Designing a minibinder against a norbelladine synthase-like protein

The target is norbelladine synthase-like isoform X5 from Diospyros lotus, or possibly one domain of it.

Target sequence: MYGTQSHHVEVNVPASKAWQLCRGTGISVLGAQHLGDLFEKVDVVEGNGGPGTVLKVTFKPGKAPANITYFKEKFTVVDNEKRMRQTDVCEGGYLDLGFNYFRVRLEVKEKSADCCVLAITLEYDVKEECAANAELVSIQPFVKALDFTAEYLLKHK

The site spans a helical stretch of the target around Lys17, Gln20, Leu21 and Val29, a strand carrying Val42, Asp43 and Val44, and loops bearing Arg23, Thr25, Asn48 and Gly49. The binder is an 89-residue helical miniprotein.

Starting binder sequence: SEEEEEEEKIKELLKRAEELLEEMKKLFEEYLKSKDEEEKKKILEIINGLKEEAEEVLDELFDLGDDNDEVAKFLQEFSLLILKMQSNQ

Backbone model:
């Protein structure tokens, strides 16, 4: 069963500036440093921050949706021309709940020379026998990370 | 021009940033190799001071470095180092 959830925020900074922060591990650093009520830690399992990088995201107990304790995500797409980044869960998280895949896409869309839209999309497919688990998907951890990122960008505008 | 002055400032900041990043990497390698808890603590104190200076340089680069590939590369390398250090402390 295919599903998506999305969220966006408009930020009064140039798209190129936002992309410099969003294209790699910068959001993960901000999350680990400033969202400690949600995240326990973020570990680099492998890679140098580009495509193929694997991060392990560990949540504080009881803070993640569906009692998820951790997941590993792999940077599968980094497209600098489209300003789009995608990560795929490769271990743990929703994969333990009968999902065939779980993808997080982050896009920076230019609105004007001094304004952009940060858009996050969850894209997933749940096995038919686990279809009820689609209701456990929450975008809120990603919304928190995105909202803090927007706040950080505005502070350094 | 104002654009030329800004580019020169970015180059100066990038040079300082590269120096800080290299020194932090060397010290972190020493930290990982050390078996002496007092030595590790001293190394971390030095690293934390360098990190604070690097964050100040990053803030300036981030404010100035729109559409600069070298700034983007430094931000990525620094972010990766911070995550690695957090993982091993």

At the outset, the binder's second helix and the following loop sit near target Lys17 and His156, while its third helix runs from target Arg23 across to the strand. All structures and outcomes here are computed predictions, and none has been tested experimentally. Each candidate is made from, and compared with, the best design so far, called the reference.

1. The first swap is leucine 83 to isoleucine, in the binder's third helix, where the leucine nestles among target Thr25, Ser28, Val29, Val42 and Val44. The modelled interaction gets weaker, and the starting design remains the reference. No reliable binding arrangement emerges. Since the two side chains match in size and are both hydrophobic, shape is the likely issue: isoleucine branches closer to the backbone and may fit this patch less well.

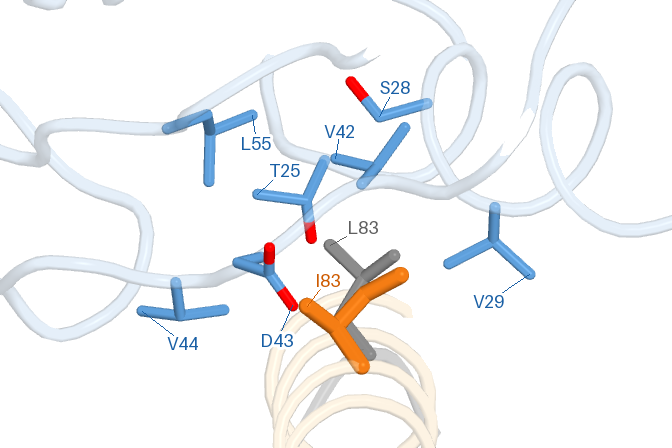
Leucine 83 to isoleucine, overlaid on the earlier pose, with the old side chain in gray, the new one in orange, and target residues including Thr25, Val29, Val42 and Val44 in blue. Here and below, any dashes link polar atoms that lie close in one sampled model; the text counts only contacts that most of the models share.

2. Leucine 80 to tryptophan enlarges a third-helix residue that rests against target Val44 and Asn48. The swap is predicted to be neutral and is not kept. Tryptophan retains both partners and also reaches target Gly47, Gly49 and Thr53. Meanwhile binder Leu83 trades target Ser28 and Val44 for Leu55, so the wider coverage may be offset by shifts next door.

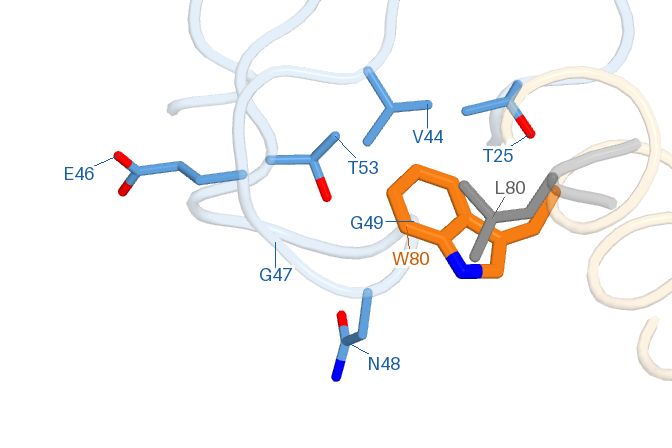
Leucine 80 to tryptophan, beside target Val44, Gly47, Asn48, Gly49 and Thr53.

3. In the binder's loop, Asp67 forms a hydrogen bond with target Ser16. Changing aspartate 67 to serine leaves predicted affinity about the same, and the reference stands. Serine only grazes target Gln20, and binder Asp59 loses its hydrogen bond to target His156, which suggests that neither original bond contributes much.

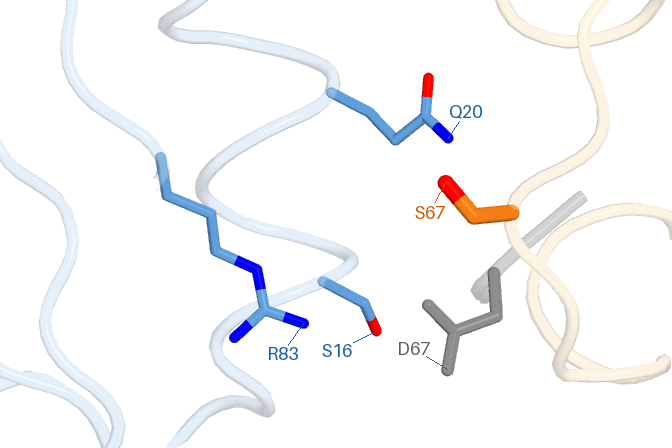
Aspartate 67 to serine, with target Ser16, Gln20 and Arg83.

4. This candidate pairs aspartate 67 to glutamate with glutamine 86 to methionine. The loop aspartate bonds to target Ser16, while the glutamine, late in the third helix, just brushes target Ala32 and Gln33. The modelled interaction is essentially unchanged, so neither swap is adopted. Glutamate lies against Ser16 and methionine settles onto Ala32 and Gln33, but binder Gly65 loses a backbone hydrogen bond to target Gln20. The effects may be small or may cancel.

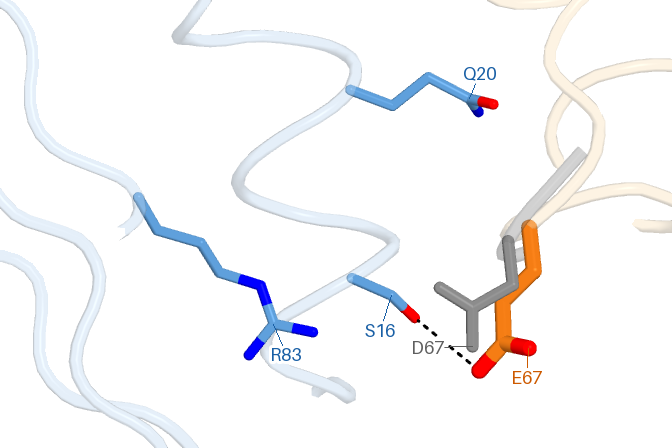
Aspartate 67 to glutamate, near target Ser16, Gln20 and Arg83.

5. Phenylalanine 62 to methionine removes a second-helix ring that touches target Lys17, Leu21, Tyr152, Leu153 and His156. Little change in affinity is expected, and phenylalanine stays. Methionine contacts only target Lys17 and Gln20. Apparently the ring's broad reach is dispensable when a flexible hydrophobic side chain takes its place.

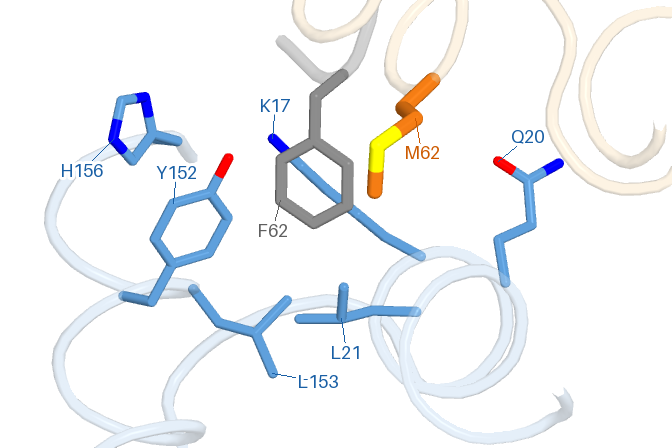
Phenylalanine 62 to methionine, among target Lys17, Gln20, Leu21, Tyr152, Leu153 and His156.

6. Asparagine 68 to threonine comes together with leucine 80 to glutamate. The loop asparagine bonds through its backbone to target Gln20, and the leucine covers target Val44 and Asn48. The pair is predicted to be deleterious and is dropped. The binder can no longer be placed with confidence. A carboxylate against hydrophobic Val44 is a plausible cause, although the loop swap could also contribute.

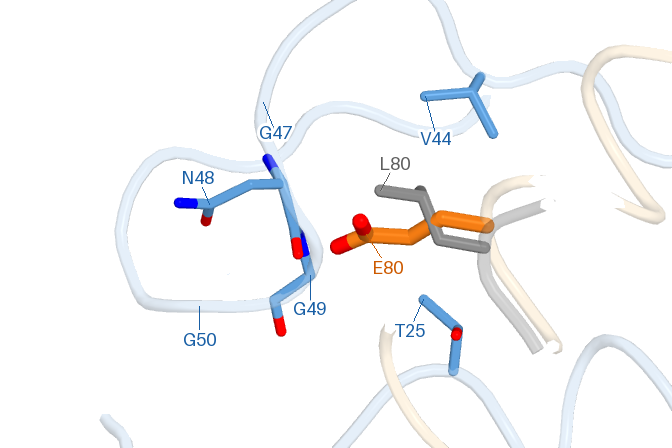
Leucine 80 to glutamate, overlaid on the earlier pose near target Thr25, Val44 and Asn48.

7. Aspartate 59 to glutamate lengthens a second-helix side chain that touches and hydrogen-bonds to target His156. The modelled interaction gets stronger, and this candidate becomes the reference. Glutamate still touches His156, though without the hydrogen bond. Elsewhere, binder Leu75 meets target Gln20 and binder Ser87 bonds to the backbone of target Val42, while binder Ser79 stops packing against target Thr25. The local contact does not explain the gain, which may come from a resettling of the third helix.

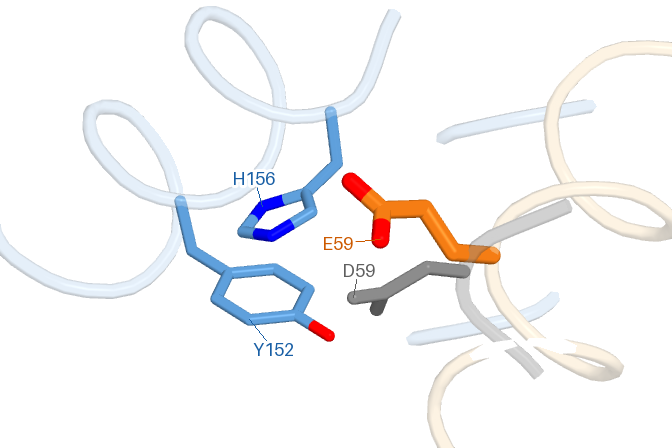
Aspartate 59 to glutamate, with target Tyr152 and His156.

8. Here the swaps are aspartate 67 to threonine, glutamine 76 to histidine, leucine 80 to glutamine and lysine 84 to tyrosine. The loop aspartate only skims the target. On the third helix, the glutamine hydrogen-bonds to target Thr25 and touches Gly24 and Gly49, while the leucine and lysine both lean on target Val44. The combination is expected to reduce affinity and is discarded. It yields no dependable pose. Disturbed packing around Val44 is a reasonable suspect, but no single swap can be blamed.

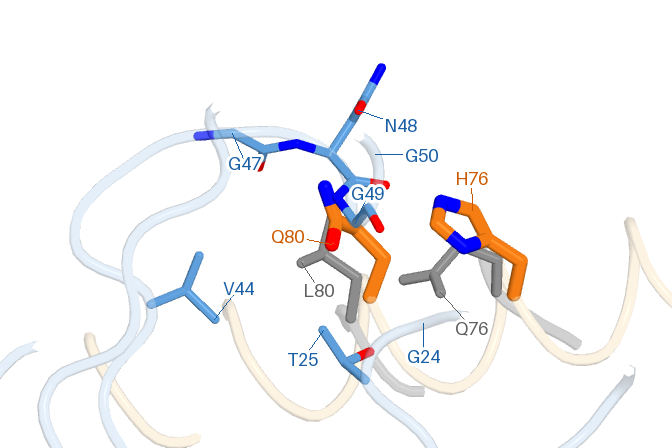
Glutamine 76 to histidine and leucine 80 to glutamine, overlaid on the earlier pose by target Thr25, Val44, Asn48 and Gly49.

9. Aspartate 66 to tyrosine alters a loop residue that lies against target Lys17 and forms a salt bridge with it. Predicted binding weakens, and the reference is unchanged. The binder's placement becomes uncertain. In this setting, a bulky neutral ring may be unable to make up for the lost charge pair.

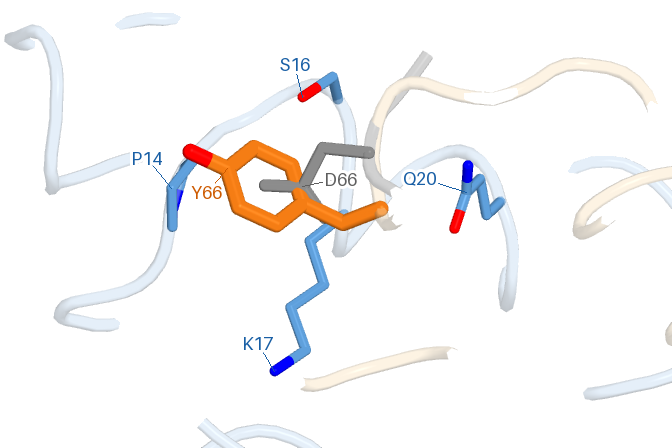
Aspartate 66 to tyrosine, with target Pro14, Ser16, Lys17 and Gln20.

10. Near the end of the third helix, binder Ser87 hydrogen-bonds to target Asp43 and the backbone of Val42. Changing serine 87 to tyrosine is predicted to be strongly deleterious, so serine stays. No convincing complex is found. A small hydroxyl side chain can sit close to the strand, whereas tyrosine probably crowds it and holds its own hydroxyl too far out.

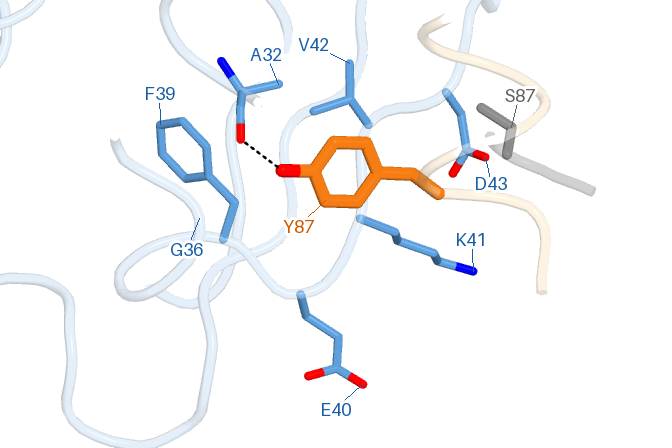
Serine 87 to tyrosine, near target Ala32, Lys41, Val42 and Asp43.

11. Leucine 80 to valine is combined with glutamine 86 to methionine. The leucine contacts target Val44 and Asn48, and the glutamine hardly reaches target Ala32 and Gln33. The modelled interaction gets much stronger, and both swaps enter the reference. Valine keeps the leucine's partners, while methionine lies across Ala32 and Gln33. Binder Asp69 gains a salt bridge to target Arg23, and binder Leu75 moves from target Gln20 to Leu21. A compact side chain plus a longer hydrophobic one may seat the helix more snugly. The same methionine was part of a neutral pair in candidate 4, but neither swap is tested alone.

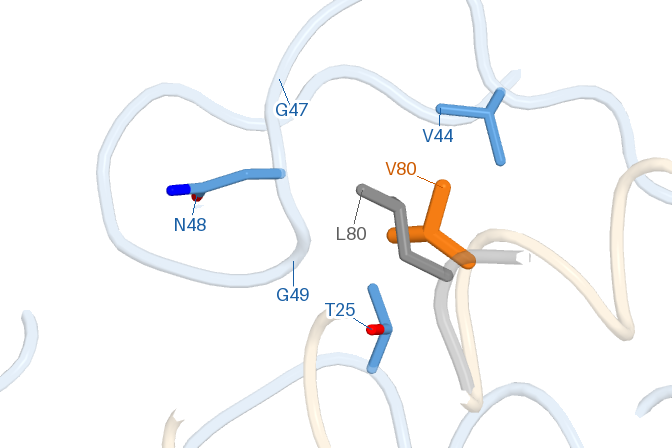
Leucine 80 to valine, beside target Thr25, Val44 and Asn48.

12. Glutamine 76 to glutamate puts a charge on a third-helix residue that touches target Gly49 and makes a backbone hydrogen bond to target Thr25. This is expected to reduce affinity, and glutamine is retained. Glutamate does hydrogen-bond to Thr25 and touch target Gly24 and Gly49, but binder Asp69, Leu75 and Ser79 lose interactions with target Arg23, Leu21 and Thr25, respectively. Partly burying a charge against an uncharged loop may cost more than the new bonds return.

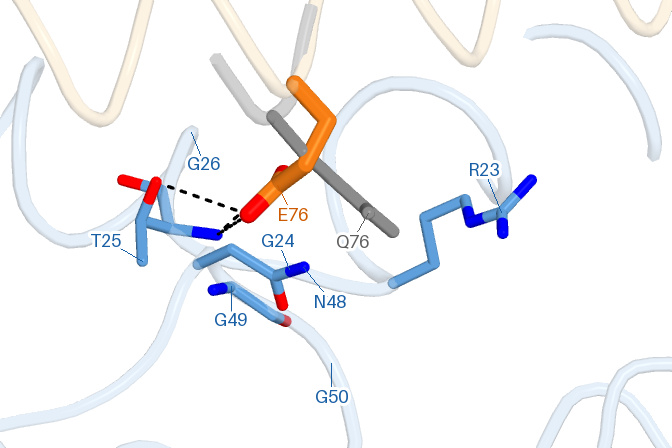
Glutamine 76 to glutamate, with target Arg23, Gly24, Thr25 and Gly49.

13. Aspartate 67 to asparagine removes the charge from a loop residue that now touches target Ser16 and pairs with target Arg83. The swap is predicted to be neutral and is not carried forward. Asparagine hydrogen-bonds to Ser16 and gives up the salt bridge. As with serine earlier, this position seems tolerant of different polar side chains.

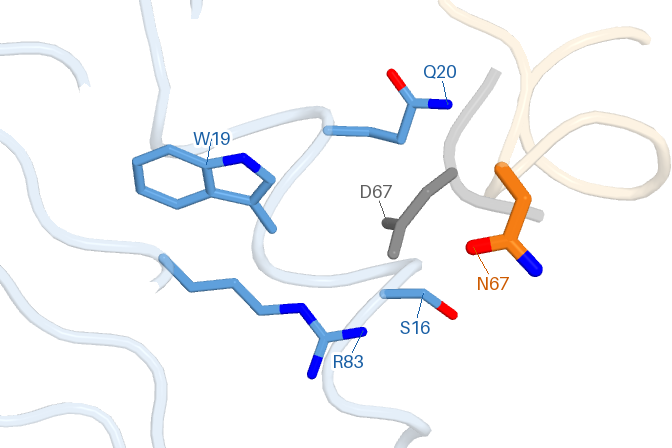
Aspartate 67 to asparagine, near target Ser16, Trp19, Gln20 and Arg83.

14. Lysine 84 to threonine shortens a third-helix side chain that lies on target Val44. The modelled interaction gets much weaker, and lysine stays. Threonine scarcely reaches Val44, and binder Ser79 loses its bond to the backbone of target Gly26, although new contacts form with target Val29 and Asn48. Lysine's long hydrocarbon stem probably serves as a hydrophobic cover for Val44, and threonine is also less favorable in a helix.

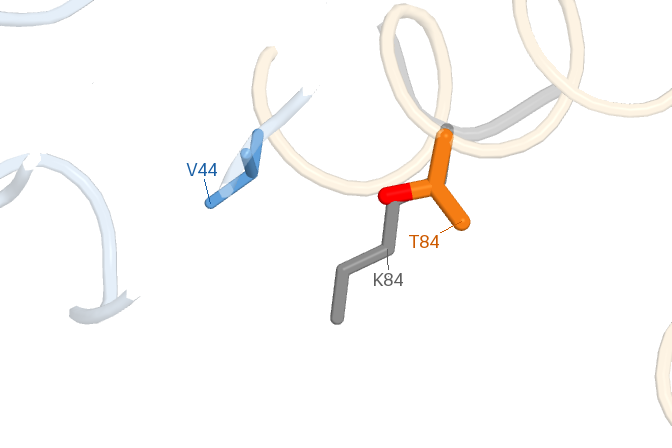
Lysine 84 to threonine, next to target Val44.

15. This candidate changes aspartate 66 to tyrosine in the loop, and alanine 72 to aspartate, serine 79 to arginine and asparagine 88 to lysine in the third helix. Beforehand, the aspartate's backbone bonds to target Gln20, the alanine touches target Arg23, the serine bonds to target Thr25 and Gly26, and the asparagine has no lasting contact. The set is expected to enhance affinity and becomes the reference. Binder Tyr66 rests on target Ser16, Lys17 and Gln20, and binder Asp72 forms a salt bridge with Arg23 and a hydrogen bond with Gln20. Binder Arg79 bonds to the side chain and backbone of Gln20 while lying along target Leu21 and Val29, and binder Lys88 stays unengaged. The new polar network plausibly helps, though the credit cannot be divided. The tyrosine was unfavorable alone in candidate 9, so either its setting matters or the other swaps outweigh it.

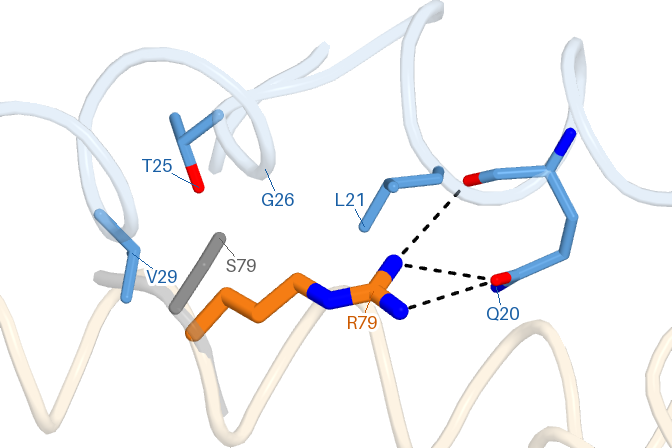
Serine 79 to arginine, among target Gln20, Leu21, Thr25, Gly26 and Val29.

16. Leucine 75 to valine trims a third-helix residue that presses against target Gln20. Predicted affinity falls sharply, and the swap is rejected. Valine makes only glancing contact with target Gln20 and Arg23. In the binder's second helix, Glu59 loses target His156 and Phe62 loses target Leu21 and Tyr152. New contacts to Arg23 do not compensate, suggesting that leucine's reach helps position both helices.

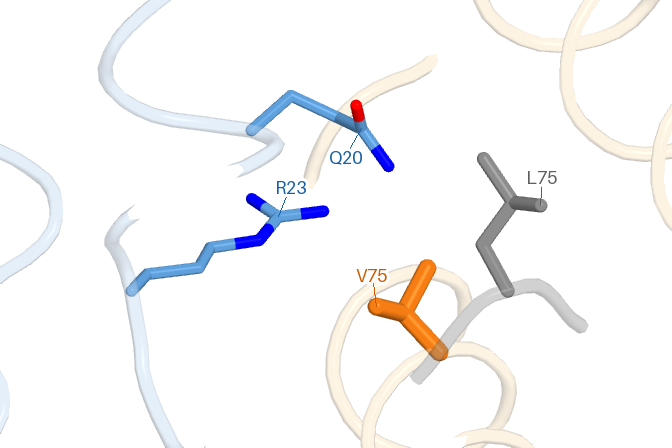
Leucine 75 to valine, with target Gln20 and Arg23.

17. Phenylalanine 62 to arginine replaces the second-helix ring, which now contacts target Lys17, Gln20, Leu21, Tyr152, Leu153 and His156. The swap is predicted to be highly deleterious, and the reference holds. No trustworthy pose results. Because methionine was tolerated here, the likely problem is a positive charge in largely hydrophobic surroundings close to Lys17, more than the loss of the ring.

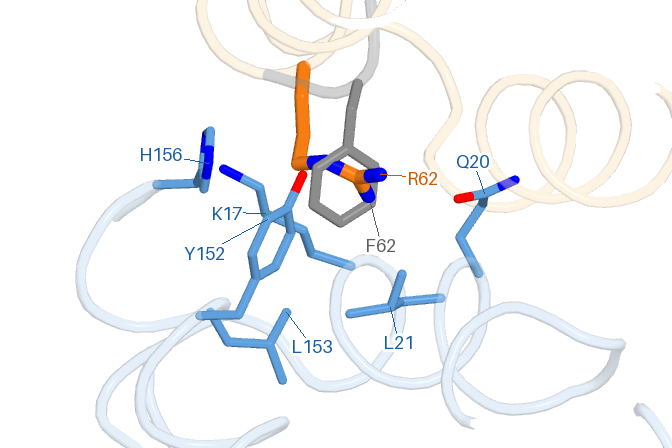
Phenylalanine 62 to arginine, overlaid on the earlier pose among target Lys17, Leu21, Tyr152 and His156.

18. Glutamate 6 to isoleucine changes a first-helix residue that has no persistent contact with the target. The swap is predicted to be beneficial and joins the reference. Isoleucine also stays clear of the target. Binder Asp67 gains a salt bridge to target Arg23, binder Asp72 bonds to target Asn80, and binder Gln76 touches target Gly49, while binder Glu59 and Phe62 lose some packing. An indirect effect on the binder's fold or orientation is possible, but the contacts offer no direct explanation.

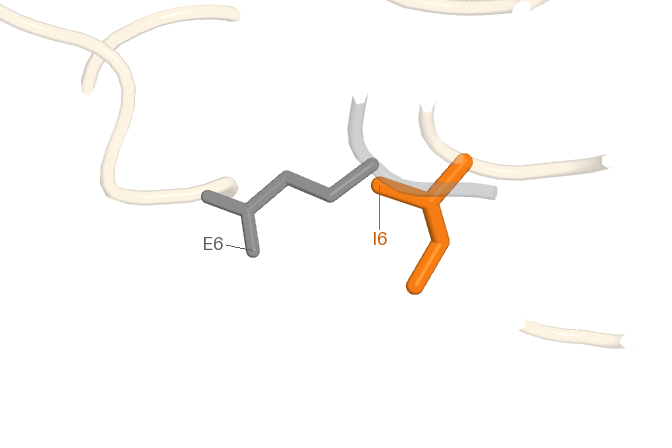
Glutamate 6 to isoleucine, with the old binder overlaid on the new pose and no target residue near enough to draw.

Candidate 18 is the best design overall, with a far stronger modelled interaction than the starting binder. It carries Ile6, Glu59, Tyr66, Asp72, Arg79, Val80, Met86 and Lys88.

Final binder sequence: SEEEEIEEKIKELLKRAEELLEEMKKLFEEYLKSKDEEEKKKILEIINGLKEEAEEVLEELFDLGYDNDEVDKFLQEFRVLILKMMSKQ

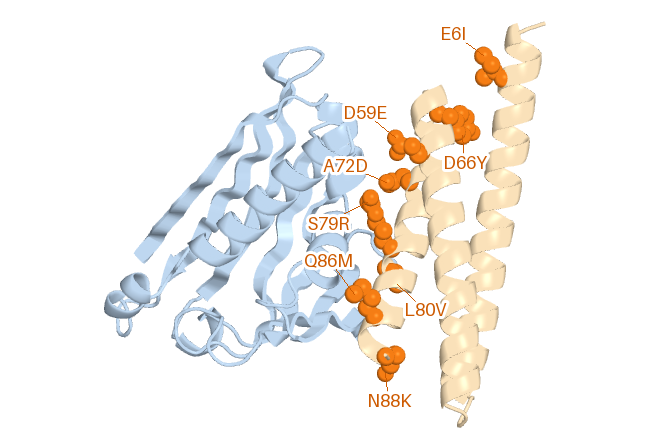
The whole final complex, with the target in pale blue, the binder in pale orange, and side chains that differ from the start as orange spheres.

For this target, the predictions favor an interface carried mainly by the binder's third helix, with closely fitted hydrophobic side chains. Binder Leu83 sits among target Thr25, Val29, Val42, Val44 and Leu55, while binder Val80 and the long stem of Lys84 cover target Val44. Valine at 80 is favored together with methionine at 86, which lies on target Ala32 and Gln33. Binder position 87 suits a small hydrogen-bonding residue facing target Asp43.

Earlier in that helix, the predictions favor leucine at 75 and uncharged glutamine at 76. They also favor a set of swaps that includes aspartate at 72, opposite target Arg23, and arginine at 79, which bonds to the target backbone at Gln20, Leu21 and Arg23. In the binder's second helix, glutamate is preferred at 59, where it ends up paired with target Lys17, and 62 accepts phenylalanine or methionine. Loop position 67 tolerates several polar residues.

The changes predicted to reduce affinity, and so best avoided, are side chains branched near the backbone at binder positions 75, 83 and 84, a bulky ring at 87, positive charge at 62, and negative charge at 76 and possibly 80. Tyrosine at 66 is supported only in combination with other swaps.